# Binder changes against a flavodoxin domain-containing protein from Eubacteriales

Target sequence: MKSIIIYESTHHENTKKLVDALAKKHNMKTVSIENAESVDLSEYDIMGLAAGIAFGKFYKRMEEFAAKIPSGKQVFLLYTCGNPSGGYVKSITKMLESNGVKVMGSYGCRGYDTYGPFKLVGGIAKGHPTKEEIDGAVTFYDKISGGE

Starting binder sequence: NEELRELKLIFVNYAIEKFKKAREEYPEDPDEDLYEAVLLEIRNVFNVAIEEGAFNPEYMRIIKSILMTQFDKFTSIQEGIEWAEKYRDELNQ

Folding the sequences together gives this model.
Amino acid sequence: MKSIIIYESTHHENTKKLVDALAKKHNMKTVSIENAESVDLSEYDIMGLAAGIAFGKFYKRMEEFAAKIPSGKQVFLLYTCGNPSGGYVKSITKMLESNGVKVMGSYGCRGYDTYGPFKLVGGIAKGHPTKEEIDGAVTFYDKISGGE
Amino acid sequence: NEELRELKLIFVNYAIEKFKKAREEYPEDPDEDLYEAVLLEIRNVFNVAIEEGAFNPEYMRIIKSILMTQFDKFTSIQEGIEWAEKYRDELNQ
């Protein structure tokens, strides 16, 4: 099966750290959300969607891209946030499944955040994602892609 | 306690801004679902801040308790904003 990761990573590149590790380990093509319209989705069987969390959901631009994924594709979700929670993928998962796209699983971890009042203390989750959290994304993918 | 009051103002304004921006960003989402998503994030942020000692953790626990106890009673962003703005105004008296 042929895989691609579409990613949207903003401040501190938290999500990109997960994506880069996965792409290096598995020699995957990665494309930023800004360039995703150039991707021929028919060439890929599995799509990774990787973003941060805003307003308790995946970034809006990533959700809009996900809504265009054709029926019959498989998706896995990667995200960075404060503390990971299944609730953060609720909206995007429901939409994908209603469009006939299989969600293979999701993986989230902490990411360094300086938004709003947290800049007053130099941010929260400094040093996240850790190496262990980044390796956890690779382990997650190995499980969902190699599980028979 | 002036330090606690100032921190209450910081975080109640944070919540108000999150609610208003969420509605602007996701105008087509069902309001109850969007409210639930925003509350999940706000609670998560308090939990991380307390765990790390980002601010005075005793004060953060008090503020989390006040805000989340009230927000959990509501099902809409408008209710959350209305209560939070009233609370903010009381803090400024």

All structures and binding outcomes here were computed, not measured.

## E to K at position 25, A to H at position 49

In the binder's first helix, E25 touched target F55 and K60; in its second, A49 touched target F118. This mutant appeared, in prediction, to fall far below the baseline. Both replacements kept their partners, but binder F11 lost target F118. Lysine beside target K60, or crowding by histidine, may have been responsible.

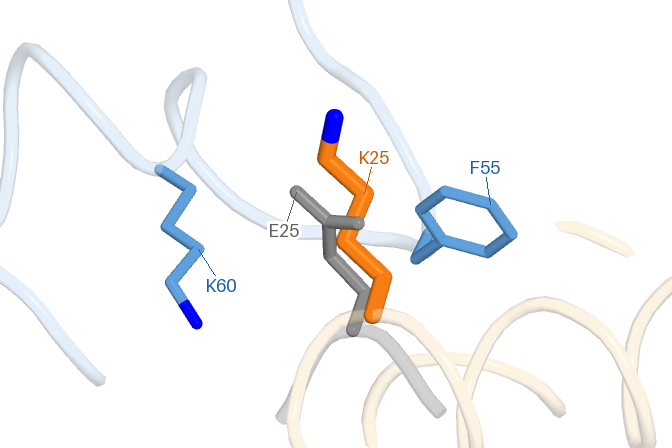
E to K at position 25 beside target F55 and K60, with the old side chain gray, the new one orange and target residues blue. In every panel, a dashed line is a polar contact in that particular model; the text counts only contacts that most of the models share.

## L to F at position 40, V to T at position 48

On the second helix, L40 lay against target S85, G87 and Y88, and V48 against target G82, N83 and I124. The mutant was expected to bind far less avidly than the baseline. Phenylalanine lost target G87, while threonine lost G82 and hydrogen-bonded to N83, suggesting a poorer fit at one or both sites.

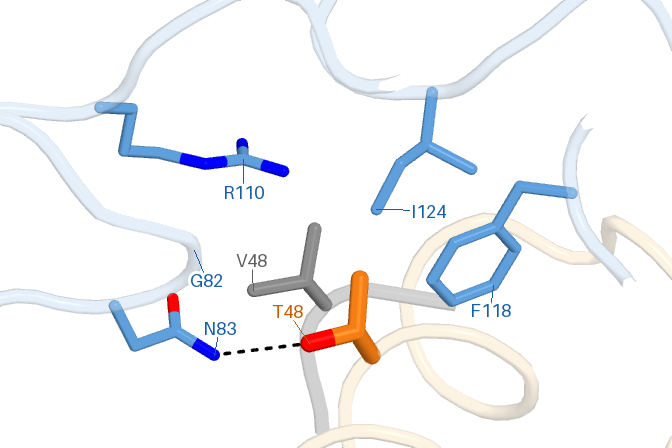
V to T at position 48, with target G82, N83, R110 and I124.

## K to L at position 21, E to F at position 41

Binder K21 and E41 both touched target F55, and E41 hydrogen-bonded to the backbone of F55 and G56. Against the baseline, the predicted hold was neither firmer nor looser. Leucine kept its contact, and phenylalanine covered target I53, F55 and G56, perhaps offsetting the lost bonds.

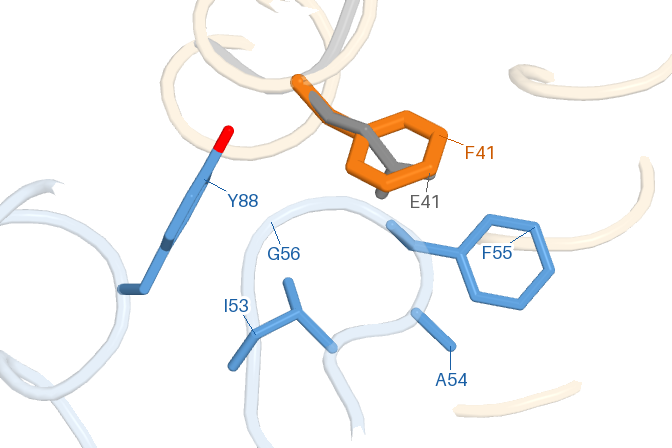
E to F at position 41, with target I53, F55 and G56.

## I to W at position 10, V to F at position 45

Binder I10 rested on target P117, and V45 on target F118. Modelling indicated impaired binding. Tryptophan touched target L120 instead of P117, while phenylalanine stayed on F118; either ring may have been too bulky.

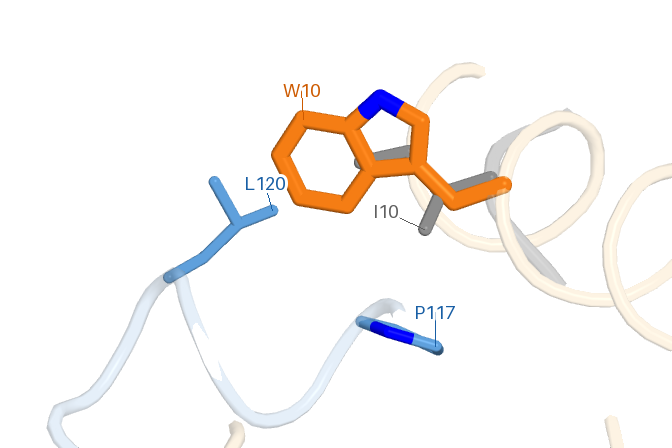
I to W at position 10, with target P117 and L120.

## V to E at position 45

Here only binder V45, the neighbour of target F118, was replaced. Predicted binding improved, and this mutant became the baseline. Glutamate still touched target F118, which binder Y14 now also reached, but it sat near the like charge of target D113. The contacts did not readily explain the gain.

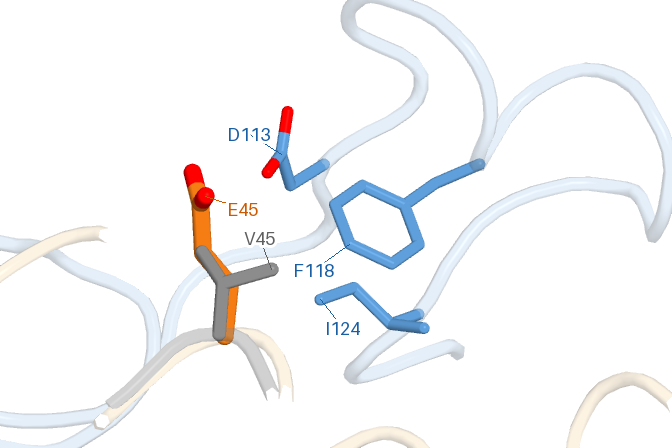
V to E at position 45, with target D113, F118 and I124.

## F to L at position 11

In the first helix, F11 pressed against target P117 and F118. With leucine, the binder appeared to underperform the baseline in prediction. Leucine made no lasting target contact, and binder Y14 lost target F118, so the ring's reach probably mattered.

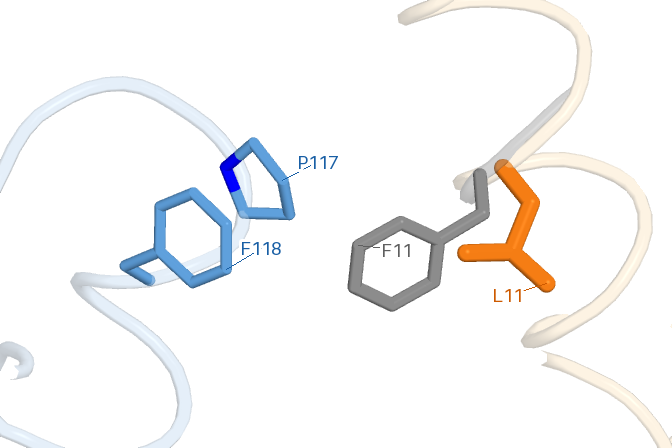
F to L at position 11, with target P117 and F118.

## K to R at position 18, E to Q at position 41

Binder K18 touched target F55, while E41 lay along target A54 to G56, bonding to the backbone of F55 and G56. This mutant was expected to bind more avidly and became the baseline. Binder R18 and E17 now hydrogen-bonded to target Y115. Glutamine added a bond to the target I53 backbone, plausibly because its amide can donate as well as accept. Either change could have supplied the gain.

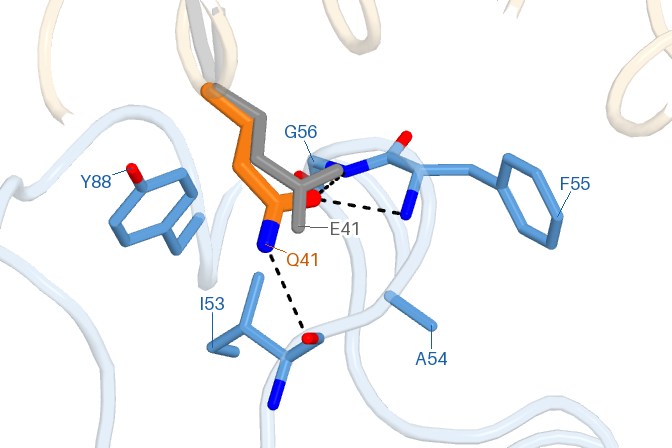
E to Q at position 41, with target I53, F55, G56 and Y88.

## E to F at position 17, Q to Y at position 41

Binder E17 hydrogen-bonded to target Y115, and Q41 to the backbone of target I53, F55 and G56. The modelled hold was looser than the baseline's. Both rings touched the same partners without those bonds, and binder R18 lost its bond to target Y115. Packing apparently could not replace this polar network.

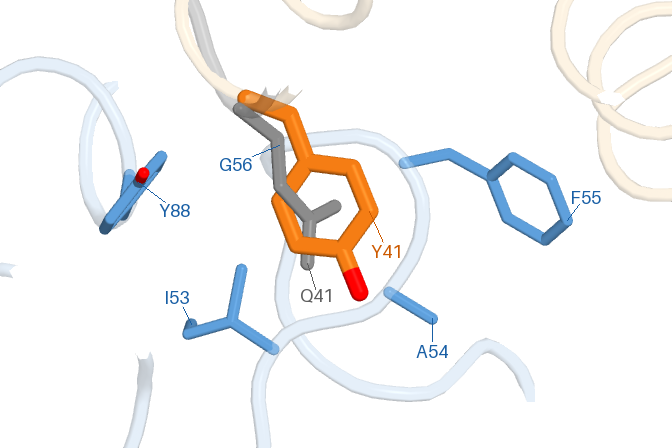
Q to Y at position 41, with target I53, F55, G56 and Y88.

## I to Y at position 10, F to I at position 11

Both binder residues touched target P117, and F11 also met target F118. Computed binding was severely impaired. Tyrosine reached target L120 and the G116 backbone, while isoleucine, like leucine earlier, had no stable partner. Uncovering the proline at both positions was a likely cost.

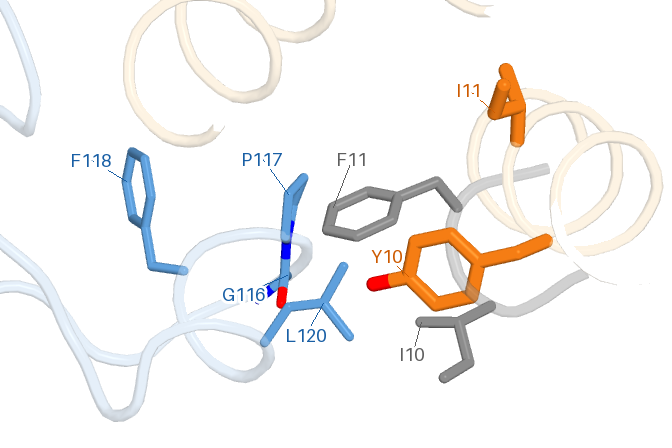
I to Y at position 10 and F to I at position 11, with target G116, P117, F118 and L120.

## Y to Q at position 26, A to I at position 54

In the binder's loops, Y26 lay against target F55, K57 and K60, and A54 grazed target V121 and I124. Predicted binding declined sharply. Isoleucine settled against both its neighbours, but glutamine made only a hydrogen bond to target K57. The lost tyrosine packing may have outweighed the added contact.

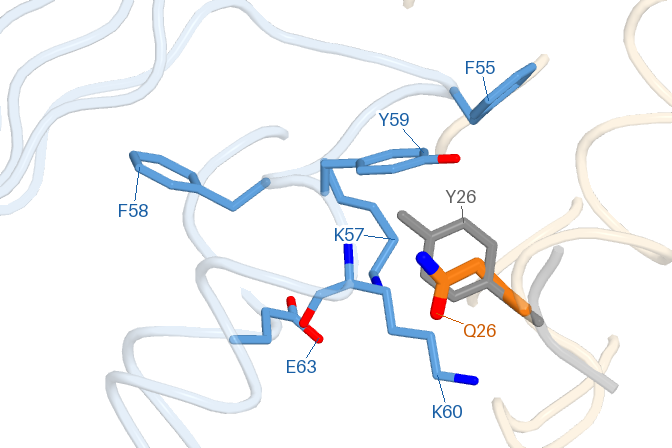
Y to Q at position 26, with target F55, K57 and K60.

## V to T at position 48, F to W at position 55

Binder V48 touched target G82, N83, R110 and I124, and the binder's own F55, in a loop, touched target F118, L120 and V121. The mutant appeared to match the baseline in prediction. Threonine kept target I124 and bonded to the G82 backbone; tryptophan exchanged target L120 for P117. Threonine thus seemed tolerable here, although opposing effects could have cancelled.

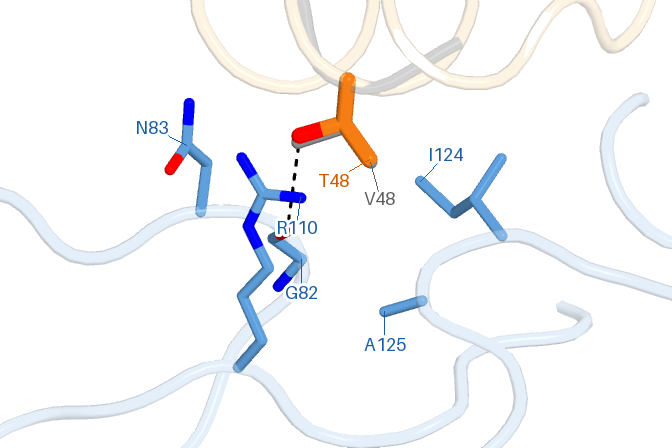
V to T at position 48, with target G82, N83, R110 and I124.

## Y to S at position 26, V to E at position 48

Binder Y26 spanned target F55, K57 and K60, while V48 sat among target G82, N83, R110 and I124. Far less avid binding was expected. Serine only hydrogen-bonded to target K57; glutamate formed a salt bridge with target R110 but left G82 and N83. The bridge probably could not repay the lost packing.

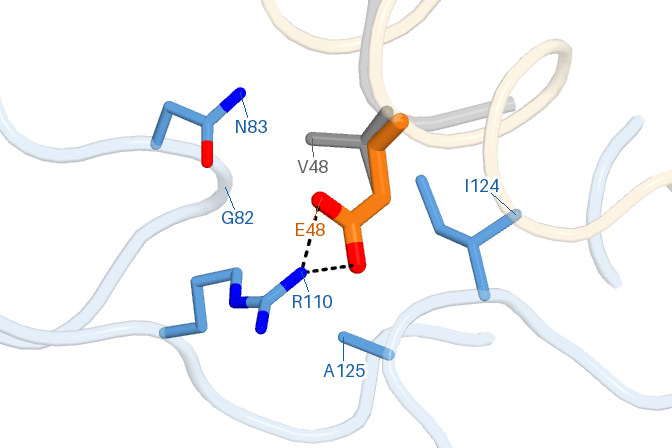
V to E at position 48, with target G82, N83, R110 and I124.

## Y to R at position 26, D to N at position 29

In the loop containing Y26, with its contacts to target F55, K57 and K60, binder D29 formed a salt bridge with K57. The predicted hold was about as firm as the baseline's. Asparagine scarcely reached target K57, but arginine lay against K57 and K60, bonded to the F58 backbone and paired with E63. Its length may have preserved packing that glutamine and serine could not.

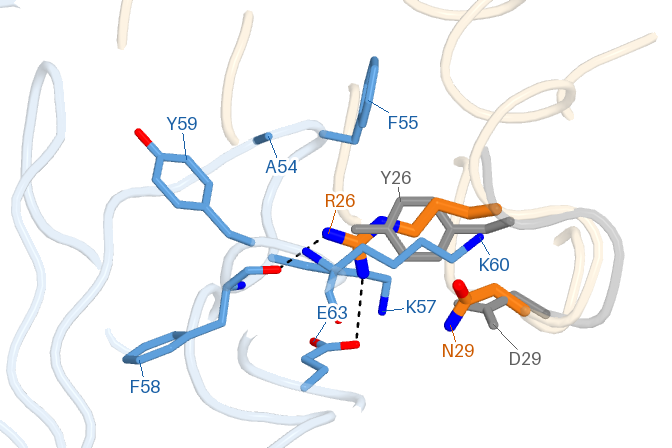
Y to R at position 26 and D to N at position 29, with target K57, F58, K60 and E63.

## E to W at position 17, E to M at position 52

Binder E17 hydrogen-bonded to target Y115, while E52, on the second helix, paired with target R110 and bonded to the A125 backbone. Modelling indicated greatly impaired binding. Tryptophan rested on target Y115 and methionine on I124 and A125. Both glutamates' polar links vanished, as did the bond from binder R18 to target Y115, plausibly explaining the drop.

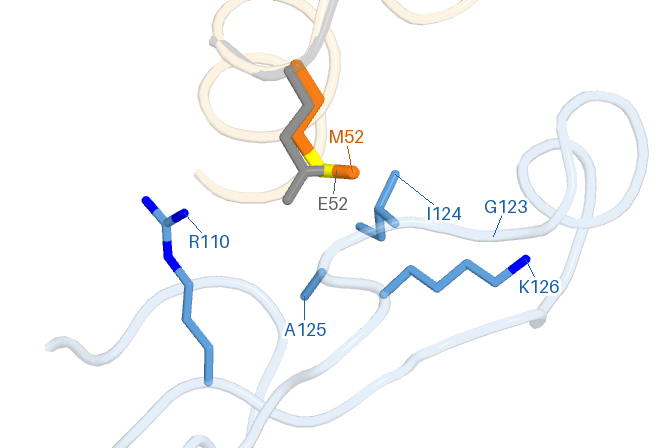
E to M at position 52, with target R110, I124 and A125.

## A to S at position 37, N to D at position 44

On the second helix, A37 touched target G56 and K57, while N44 touched target N83 and hydrogen-bonded to Y88. Predicted binding improved, and both changes were kept. Serine added a bond to the target F55 backbone. Aspartate bonded to the backbone of target G82 and N83 and the side chains of N83 and Y88. These short polar groups probably suited the exposed loop backbone, though their contributions were not separated.

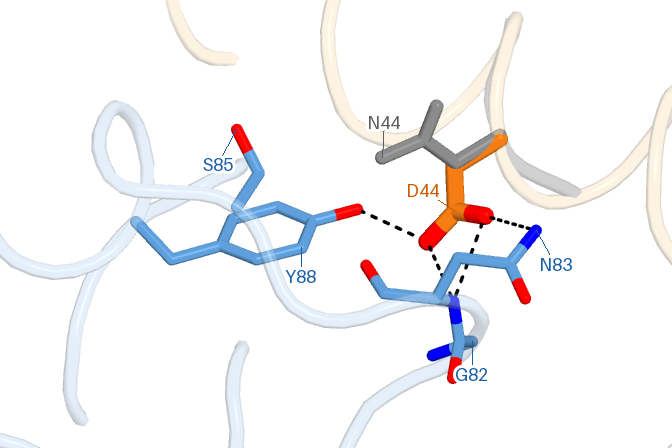
N to D at position 44, with target G82, N83 and Y88.

## The final design and the target's preferences

The last mutant was the best overall, with predicted binding far better than the start. It carried K to R at position 18, A to S at position 37, E to Q at position 41, N to D at position 44 and V to E at position 45.

Final binder sequence: NEELRELKLIFVNYAIERFKKAREEYPEDPDEDLYESVLLQIRDEFNVAIEEGAFNPEYMRIIKSILMTQFDKFTSIQEGIEWAEKYRDELNQ

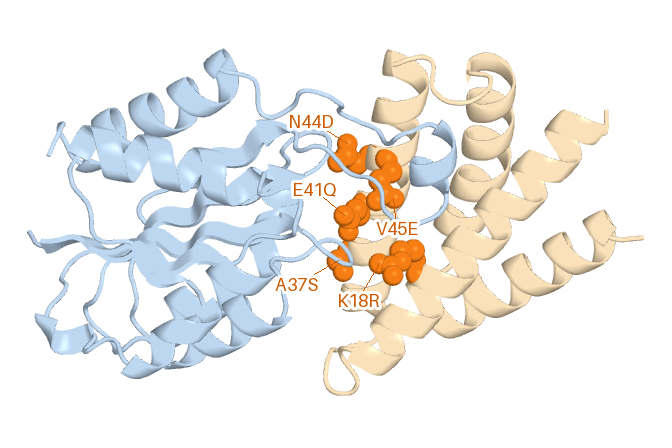
The final complex, with the target pale blue, the binder pale orange and side chains differing from the start as orange spheres.

The predictions favored covering the target's hydrophobic P117 to V121 stretch with binder I10, F11, Y14 and an aromatic residue at position 55. They also favored hydrogen-bonding side chains facing its loops: binder E17 and R18 at target Y115, S37 and Q41 along target I53 to G56, and D44 at target G82, N83 and Y88. Binder position 26 suited tyrosine or arginine against target K57 and K60, position 45 glutamate, position 48 a compact side chain, and position 52 an acid facing target R110.

The predictions disfavored shrinking binder F11. Less certainly, because these changes came in pairs, they disfavored shorter polar residues at position 26, large rings at positions 10 and 40, and hydrophobic replacements for binder E17 or E52.